Biochemist: One isoleucine in this site offers a binder both a backbone to pair with and a greasy side chain to cover. It belongs to a leucine-rich repeat domain-containing protein from Flavobacterium psychrophilum.

The target sequence: MKKLLFFILIPFLGIAQDFTANHIRYTITSSTAPFTVKVARNANFTGAAEIPETVAYNSENYAVTAIGESAFEGCTTLTSVTIPNSATSIGRYAFVGCSGLISVTIPNSVTTIGDEAFADCSGLTSVTIPNSVTDIENGAFFSCSGLTSVTIPNSVT

The starting 78-residue minibinder: MKGERMIELVEDFFRERGFLVDVEAKEDSFEVTVPPRKEEMKKFGYHAVELFKAIKKNSDEYAGKPVTVHADTSLLNQ

The two are predicted to dock like this:
Amino acid sequence: MKKLLFFILIPFLGIAQDFTANHIRYTITSSTAPFTVKVARNANFTGAAEIPETVAYNSENYAVTAIGESAFEGCTTLTSVTIPNSATSIGRYAFVGCSGLISVTIPNSVTTIGDEAFADCSGLTSVTIPNSVTDIENGAFFSCSGLTSVTIPNSVT
Amino acid sequence: MKGERMIELVEDFFRERGFLVDVEAKEDSFEVTVPPRKEEMKKFGYHAVELFKAIKKNSDEYAGKPVTVHADTSLLNQ
Repeated sequence: MKKLLFFILIPFLGIAQDFTANHIRYTITSSTAPFTVKVARNANFTGAAEIPETVAYNSENYAVTAIGESAFEGCTTLTSVTIPNSATSIGRYAFVGCSGLISVTIPNSVTTIGDEAFADCSGLTSVTIPNSVTDIENGAFFSCSGLTSVTIPNSVT
Repeated sequence: MKGERMIELVEDFFRERGFLVDVEAKEDSFEVTVPPRKEEMKKFGYHAVELFKAIKKNSDEYAGKPVTVHADTSLLNQ
């Protein structure tokens, strides 16, 4: 009886690679043109997060297309963030617990604000949601106890 | 008309949650003023988004304008 040596080749999608540039972590989301990254989790980030439209890694320029899930979760000493015009989404929990964040500008490139993305941002006093946004997921602004004004565009479904 | 069904829907939405509100339809927006209690301020953003969705779904008078929800902070104990 012939022994059948059988290897199942399981196709895998590319393994995510993380890197740090200027104190900000990124996950590669496309390693072929067009090269893209998302902001990865940055635990205990302090001060100003100045996220560029592009970041260089291994001699390639990657477009920053998303603020990733939990990107700044629990960063109580994050004081400001610059979200680049290349970003199309703000992920689940992206700024949850950023109690030191007083304001945020959501650029006209963003279409989705994820689940609890700004939950517990107790320092926010107002937010303006651009006409590009179509999806505000559950609890995006829950427990924003300093928030006294919200303007929601008709693009939101 | 200044969105009378819209005003009634907004008033009902907040009354069901224990609030009395002032509602004003303006040319560029619907303006809702809520006299919140301090404990309810943590839910303000959530209620603002939920109100907008209720308006869009249930109001024949919704004119496709932005909706701004304000808290009347003069009633907060600070």

How do they meet?

Structural biologist: The binder's third strand pairs with target Thr148, Val150 and that isoleucine, Ile152, while its second helix lays Phe44, Val49 and Phe52 against the target. All structures and binding changes here are computed, not measured.

Biochemist: Does changing binder alanine 54 to leucine gain or lose affinity?

Structural biologist: It gains a lot of predicted affinity and becomes the running best. Neither residue makes steady target contact, so leucine may act by resettling the second helix. Binder Tyr46 and Val49 now meet target Asn138, Val49 also reaches target Phe141, and binder Phe52 leaves target Pro153, Asn154 and Val156.

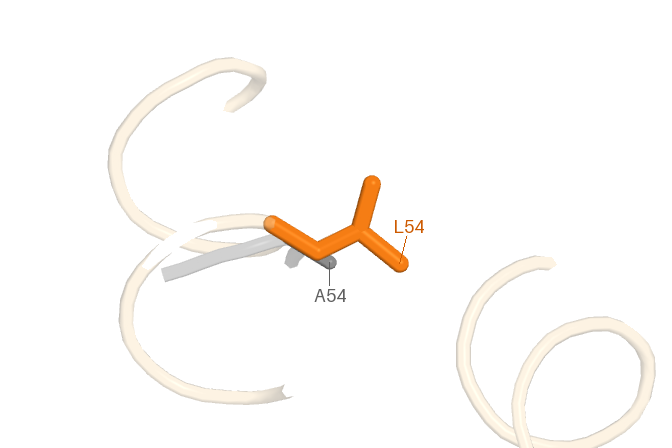
Alanine 54 to leucine, old side chain gray and new orange, with no target residue (blue in close-ups) near enough to draw. The close-ups each come from a single predicted structure, whose polar contacts are dashed; some don't hold up in repeat predictions, and the text doesn't count them.

Biochemist: How does alanine 63 to leucine look?

Structural biologist: Poor; modelled binding deteriorates sharply. This loop alanine only grazes target Thr157, and the variant cannot be placed reliably, so contacts offer no explanation.

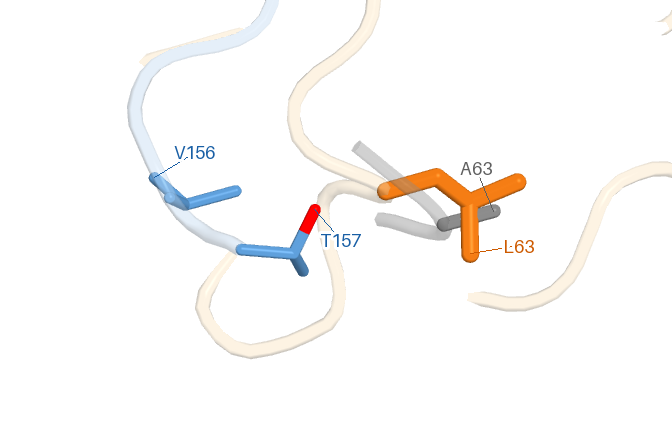
Alanine 63 to leucine, overlaid on the earlier pose beside target Val156 and Thr157.

Biochemist: Do phenylalanine 44 to serine, lysine 53 to alanine and lysine 65 to glutamate together weaken or strengthen the grip?

Structural biologist: They greatly weaken the predicted grip, leaving the pose uncertain. Binder Phe44 otherwise rests on target Leu147 and Thr148, binder Lys53 hydrogen-bonds to target Asn138 and the Ile136 backbone, and binder Lys65 brushes target Asn154. Losing the ring or those bonds could hurt, but no substitution is isolated.

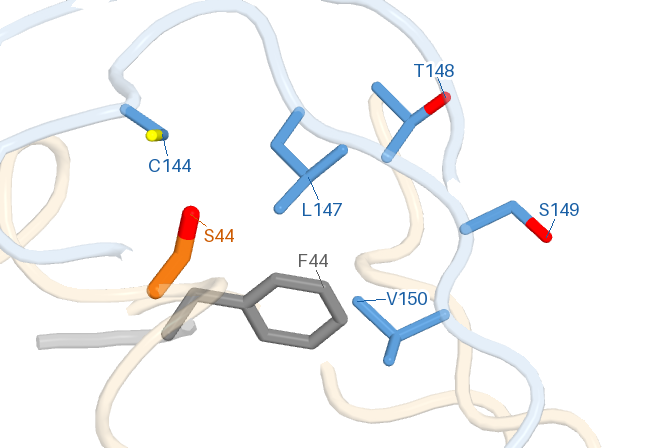
Phenylalanine 44 to serine, with target Leu147 through Val150.

Biochemist: Do lysine 42 to glutamine, glutamate 50 to arginine and phenylalanine 52 to tyrosine make a weaker binder?

Structural biologist: Yes, much weaker in the prediction. Binder Gln42 keeps the backbone bond to target Ser143, and binder Arg50 leans on target Asn138. Binder Tyr52 abandons target Ile129, Val133 and Ile136 and hydrogen-bonds to the target backbone at Pro153, Asn154 and Val156. Its hydroxyl may suit that oily patch badly, though any of the three could be responsible.

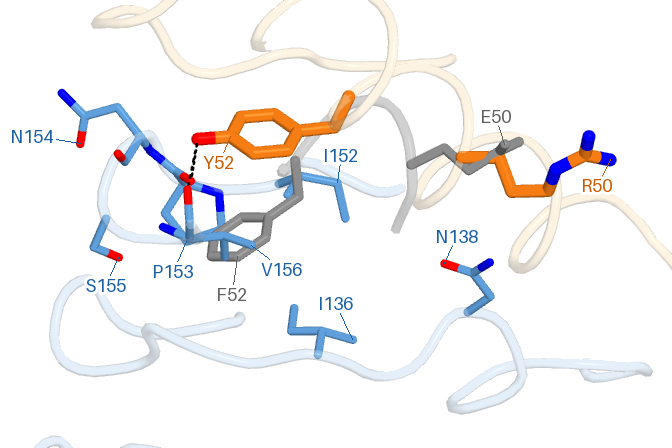
Phenylalanine 52 to tyrosine and glutamate 50 to arginine, with target Ile136, Asn138 and Ile152 through Val156.

Biochemist: What's the verdict on aspartate 60 to isoleucine?

Structural biologist: Indifferent: no real change in computed binding, so aspartate stays. Neither residue engages the target steadily from this loop.

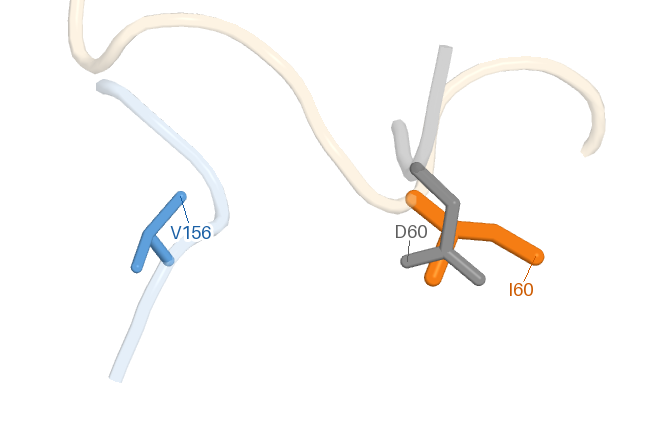
Aspartate 60 to isoleucine, near target Val156.

Biochemist: Is aspartate 60 to glutamine a gain or a loss?

Structural biologist: A large predicted loss, with no dependable pose. Isoleucine removes the same charge harmlessly, so charge loss alone cannot account for it, and neither do the contacts.

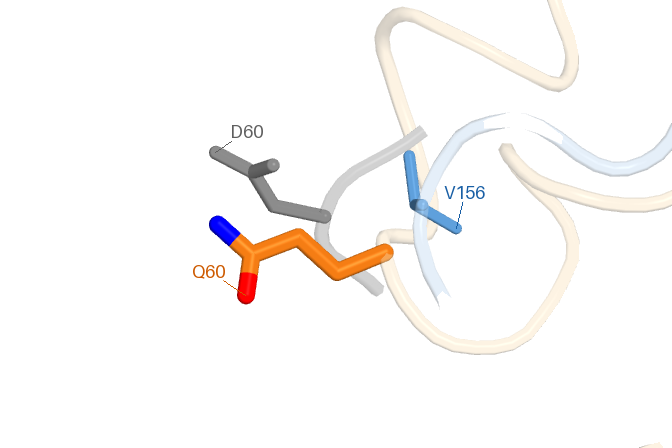
Aspartate 60 to glutamine, overlaid on the earlier pose near target Val156.

Biochemist: Does phenylalanine 44 to methionine gain or lose affinity against the running best?

Structural biologist: It is predicted to lose heavily, and its placement becomes uncertain. Methionine is hydrophobic too, which suggests that the surface at target Leu147 and Thr148 prefers a broad, rigid ring to a flexible chain.

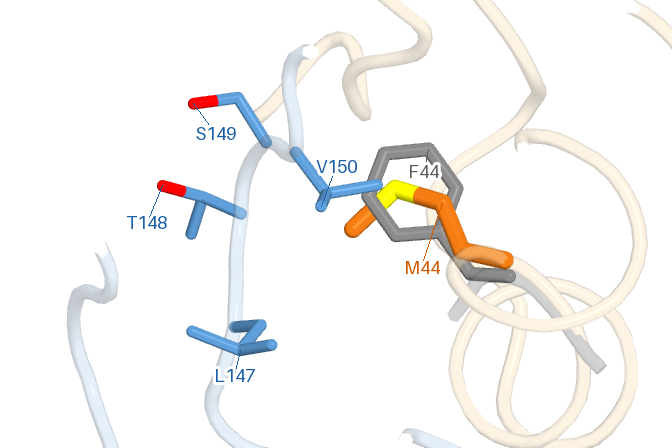
Phenylalanine 44 to methionine, with target Leu147 through Val150.

Biochemist: How does tyrosine 62 to aspartate look?

Structural biologist: Unremarkable, with modelled binding about unchanged, so it isn't kept. The loop tyrosine has no lasting target contact; aspartate adds a hydrogen bond from its backbone to target Asn154, without evident benefit.

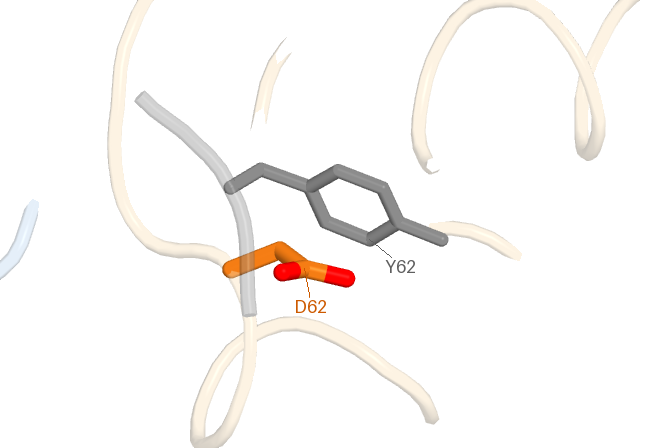
Tyrosine 62 to aspartate, with no target residue close enough to draw.

Biochemist: Does glutamate 50 to lysine weaken or strengthen the grip?

Structural biologist: It weakens the computed grip severely, and no trustworthy pose emerges. Glutamate only skims target Asn138, which explains little. Reversing the charge might disturb the binder's own helix.

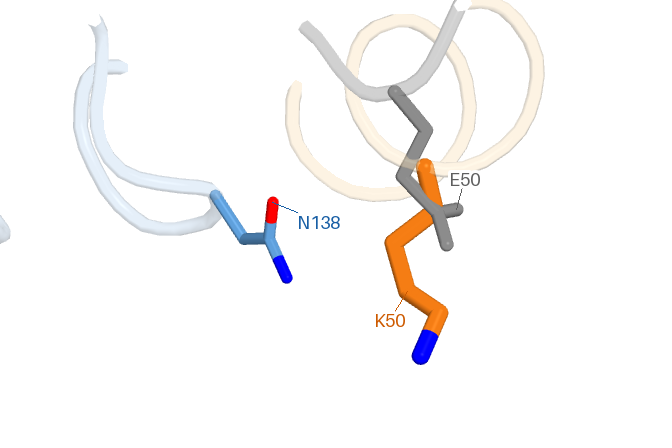
Glutamate 50 to lysine, beside target Asn138.

Biochemist: Does proline 35 to alanine make a weaker binder?

Structural biologist: Not weaker; predicted to be far stronger, in fact, and it joins the running best. Neither residue holds a target contact, but binder Lys43 now lies against target Phe142. Removing proline restores a backbone amide hydrogen and may relax the binder's second strand, where it sits.

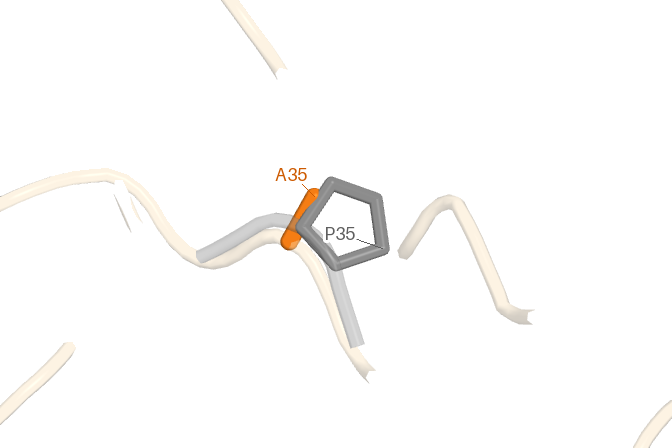
Proline 35 to alanine, with no target residue close enough to draw.

Biochemist: What's the verdict on serine 59 to methionine?

Structural biologist: Unfavorable: much weaker expected binding. The loop serine has no steady partner on the target and the variant's pose is unresolved, so the cause is unclear.

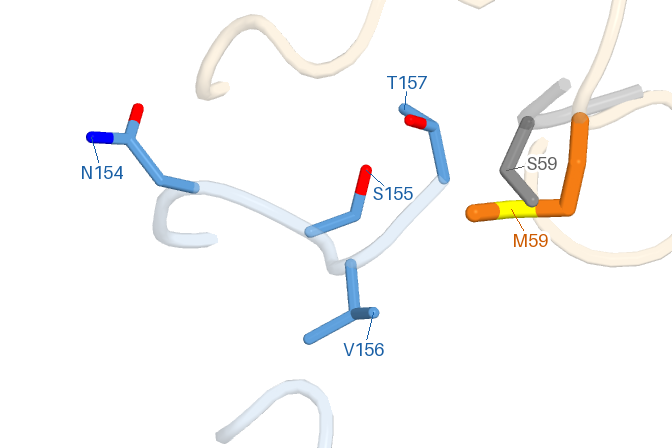
Serine 59 to methionine, near target Asn154 through Thr157.

Biochemist: Are glutamate 50 to asparagine, serine 59 to leucine and valine 69 to leucine a gain or a loss together?

Structural biologist: A large loss, by prediction. Binder Asn50 gains a hydrogen bond to target Asn138 and binder Leu69 keeps the strand pairing with target Val150, but binder Val49 loses target Phe141. That lost packing may matter, though I can't assign it to one substitution.

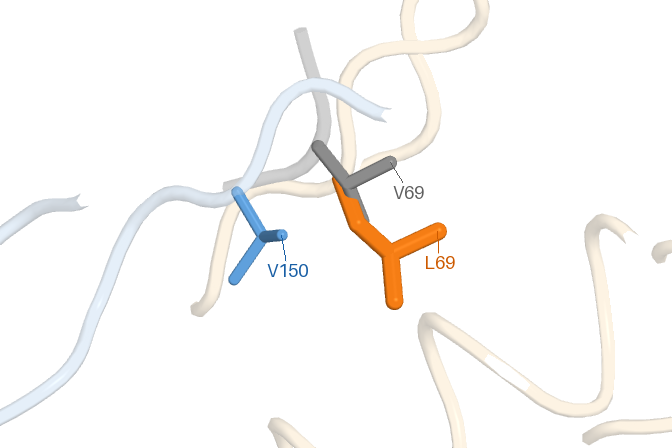
Valine 69 to leucine, beside target Val150.

Biochemist: Does returning leucine 54 to alanine gain or lose affinity?

Structural biologist: It loses a great deal of predicted affinity, so leucine stays. Again neither contacts the target steadily. Despite new contacts with target Ser149, binder Tyr46 and Val49 let go of target Asn138, and binder Lys43 of target Phe142. That supports an indirect role for leucine in seating the helix.

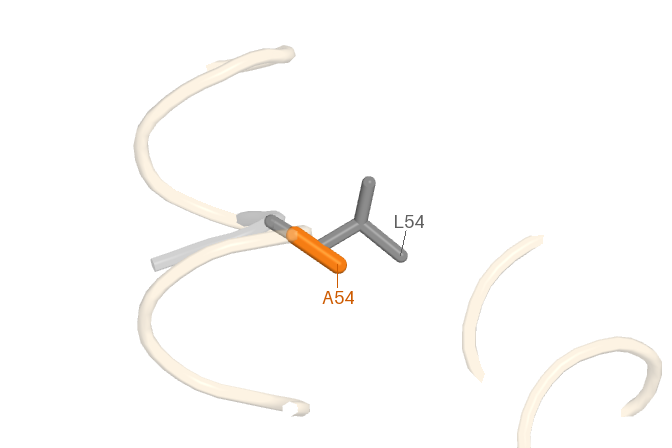
Leucine 54 to alanine, with no target residue close enough to draw.

Biochemist: How does lysine 43 to tyrosine look?

Structural biologist: Promising: modelled binding improves, and this becomes the running best. Both side chains reach from the second helix to target Phe142, but an aromatic ring plausibly fits against that ring better than a flexible, charged chain. Binder Met41 also picks up target Ser145.

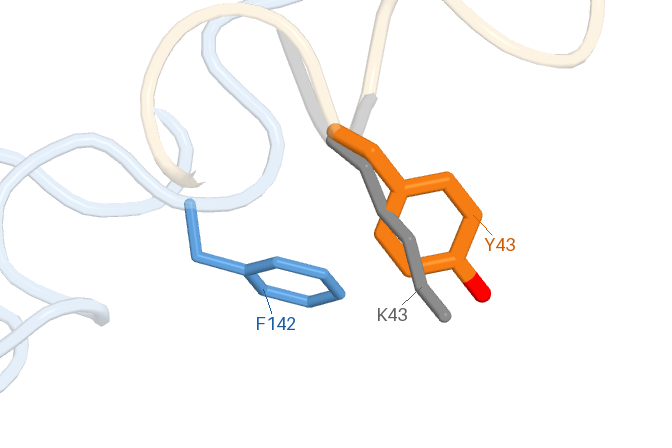
Lysine 43 to tyrosine, beside target Phe142.

Biochemist: Do glutamate 8 to lysine, proline 36 to phenylalanine and glycine 64 to lysine weaken or strengthen the grip?

Structural biologist: They strengthen the predicted grip, and all carry forward. Binder positions 8, in the first helix, and 36, in a loop, make no steady target contact either way. Loop Lys64 grazes target Asn154, as glycine does, plus Ser155 and Val156. Binder Met41 gains target Thr148, binder Phe44 gains target Ser149, and the binder's Ala63 backbone bonds to target Asn154, while binder Tyr46 loses target Gly139. The credit cannot be divided.

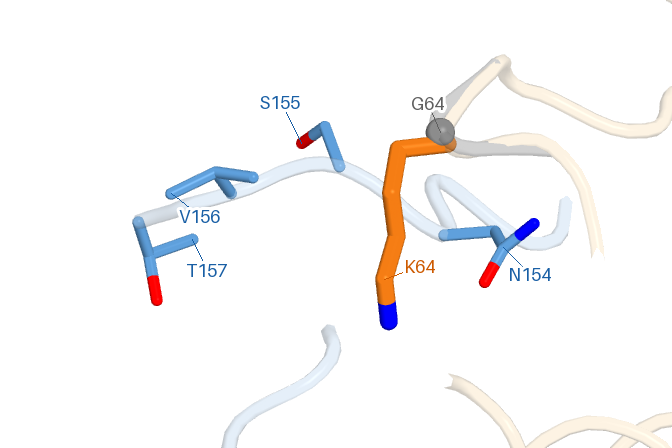
Glycine 64 to lysine, near target Asn154 through Thr157.

Biochemist: Does lysine 65 to glutamine make a weaker binder?

Structural biologist: Not weaker, just about equivalent in the prediction, so lysine stays. This loop position drops its backbone-to-backbone bond with target Asn154 but keeps another bond to it through the binder backbone, perhaps explaining the tolerance.

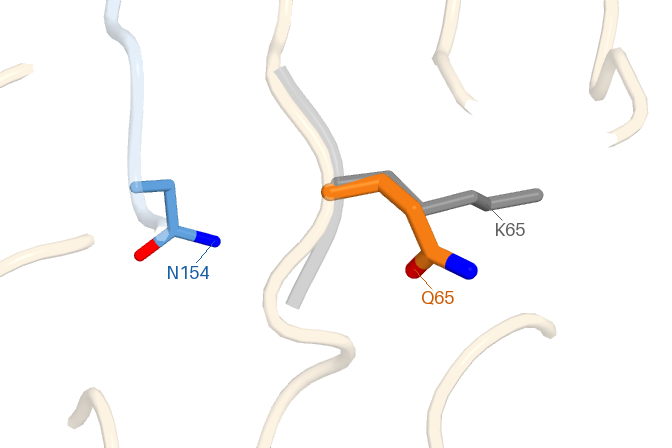
Lysine 65 to glutamine, beside target Asn154.

Biochemist: Which design is best across the trials?

Structural biologist: The one carrying Lys8, Ala35, Phe36, Tyr43, Leu54 and Lys64. Its interface is confidently modelled, and its predicted binding is far better than at the start.

Its sequence: MKGERMIKLVEDFFRERGFLVDVEAKEDSFEVTVAFRKEEMKYFGYHAVELFKLIKKNSDEYAKKPVTVHADTSLLNQ

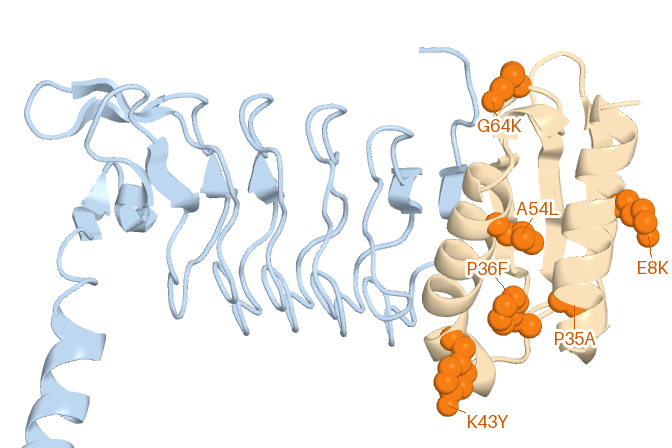
The final complex, target pale blue and binder pale orange, with side chains that differ from the start as orange spheres.

Biochemist: So what does this target want from a binder?

Structural biologist: The predictions favor a paired strand beside a largely hydrophobic helix face. Binder Val67, Val69 and Ala71 bond backbone to backbone with target Ile152, Val150 and Thr148. On the helix, they favor aromatic rings at 43 for target Phe142 and at 44 for target Leu147 through Val150, and phenylalanine at 52 among target Ile129, Val133, Ile136 and Ile152. Compact Val49 covers target Phe141, and Lys53 donates hydrogen bonds to target Ile136 and Asn138. Away from direct contact, they prefer leucine at binder position 54 and alanine over proline at 35.

They disfavor binder Met44, Lys50, Met59, Gln60 and Leu63, and, on the weaker evidence of combined substitutions, Ser44, Tyr52 and Ala53.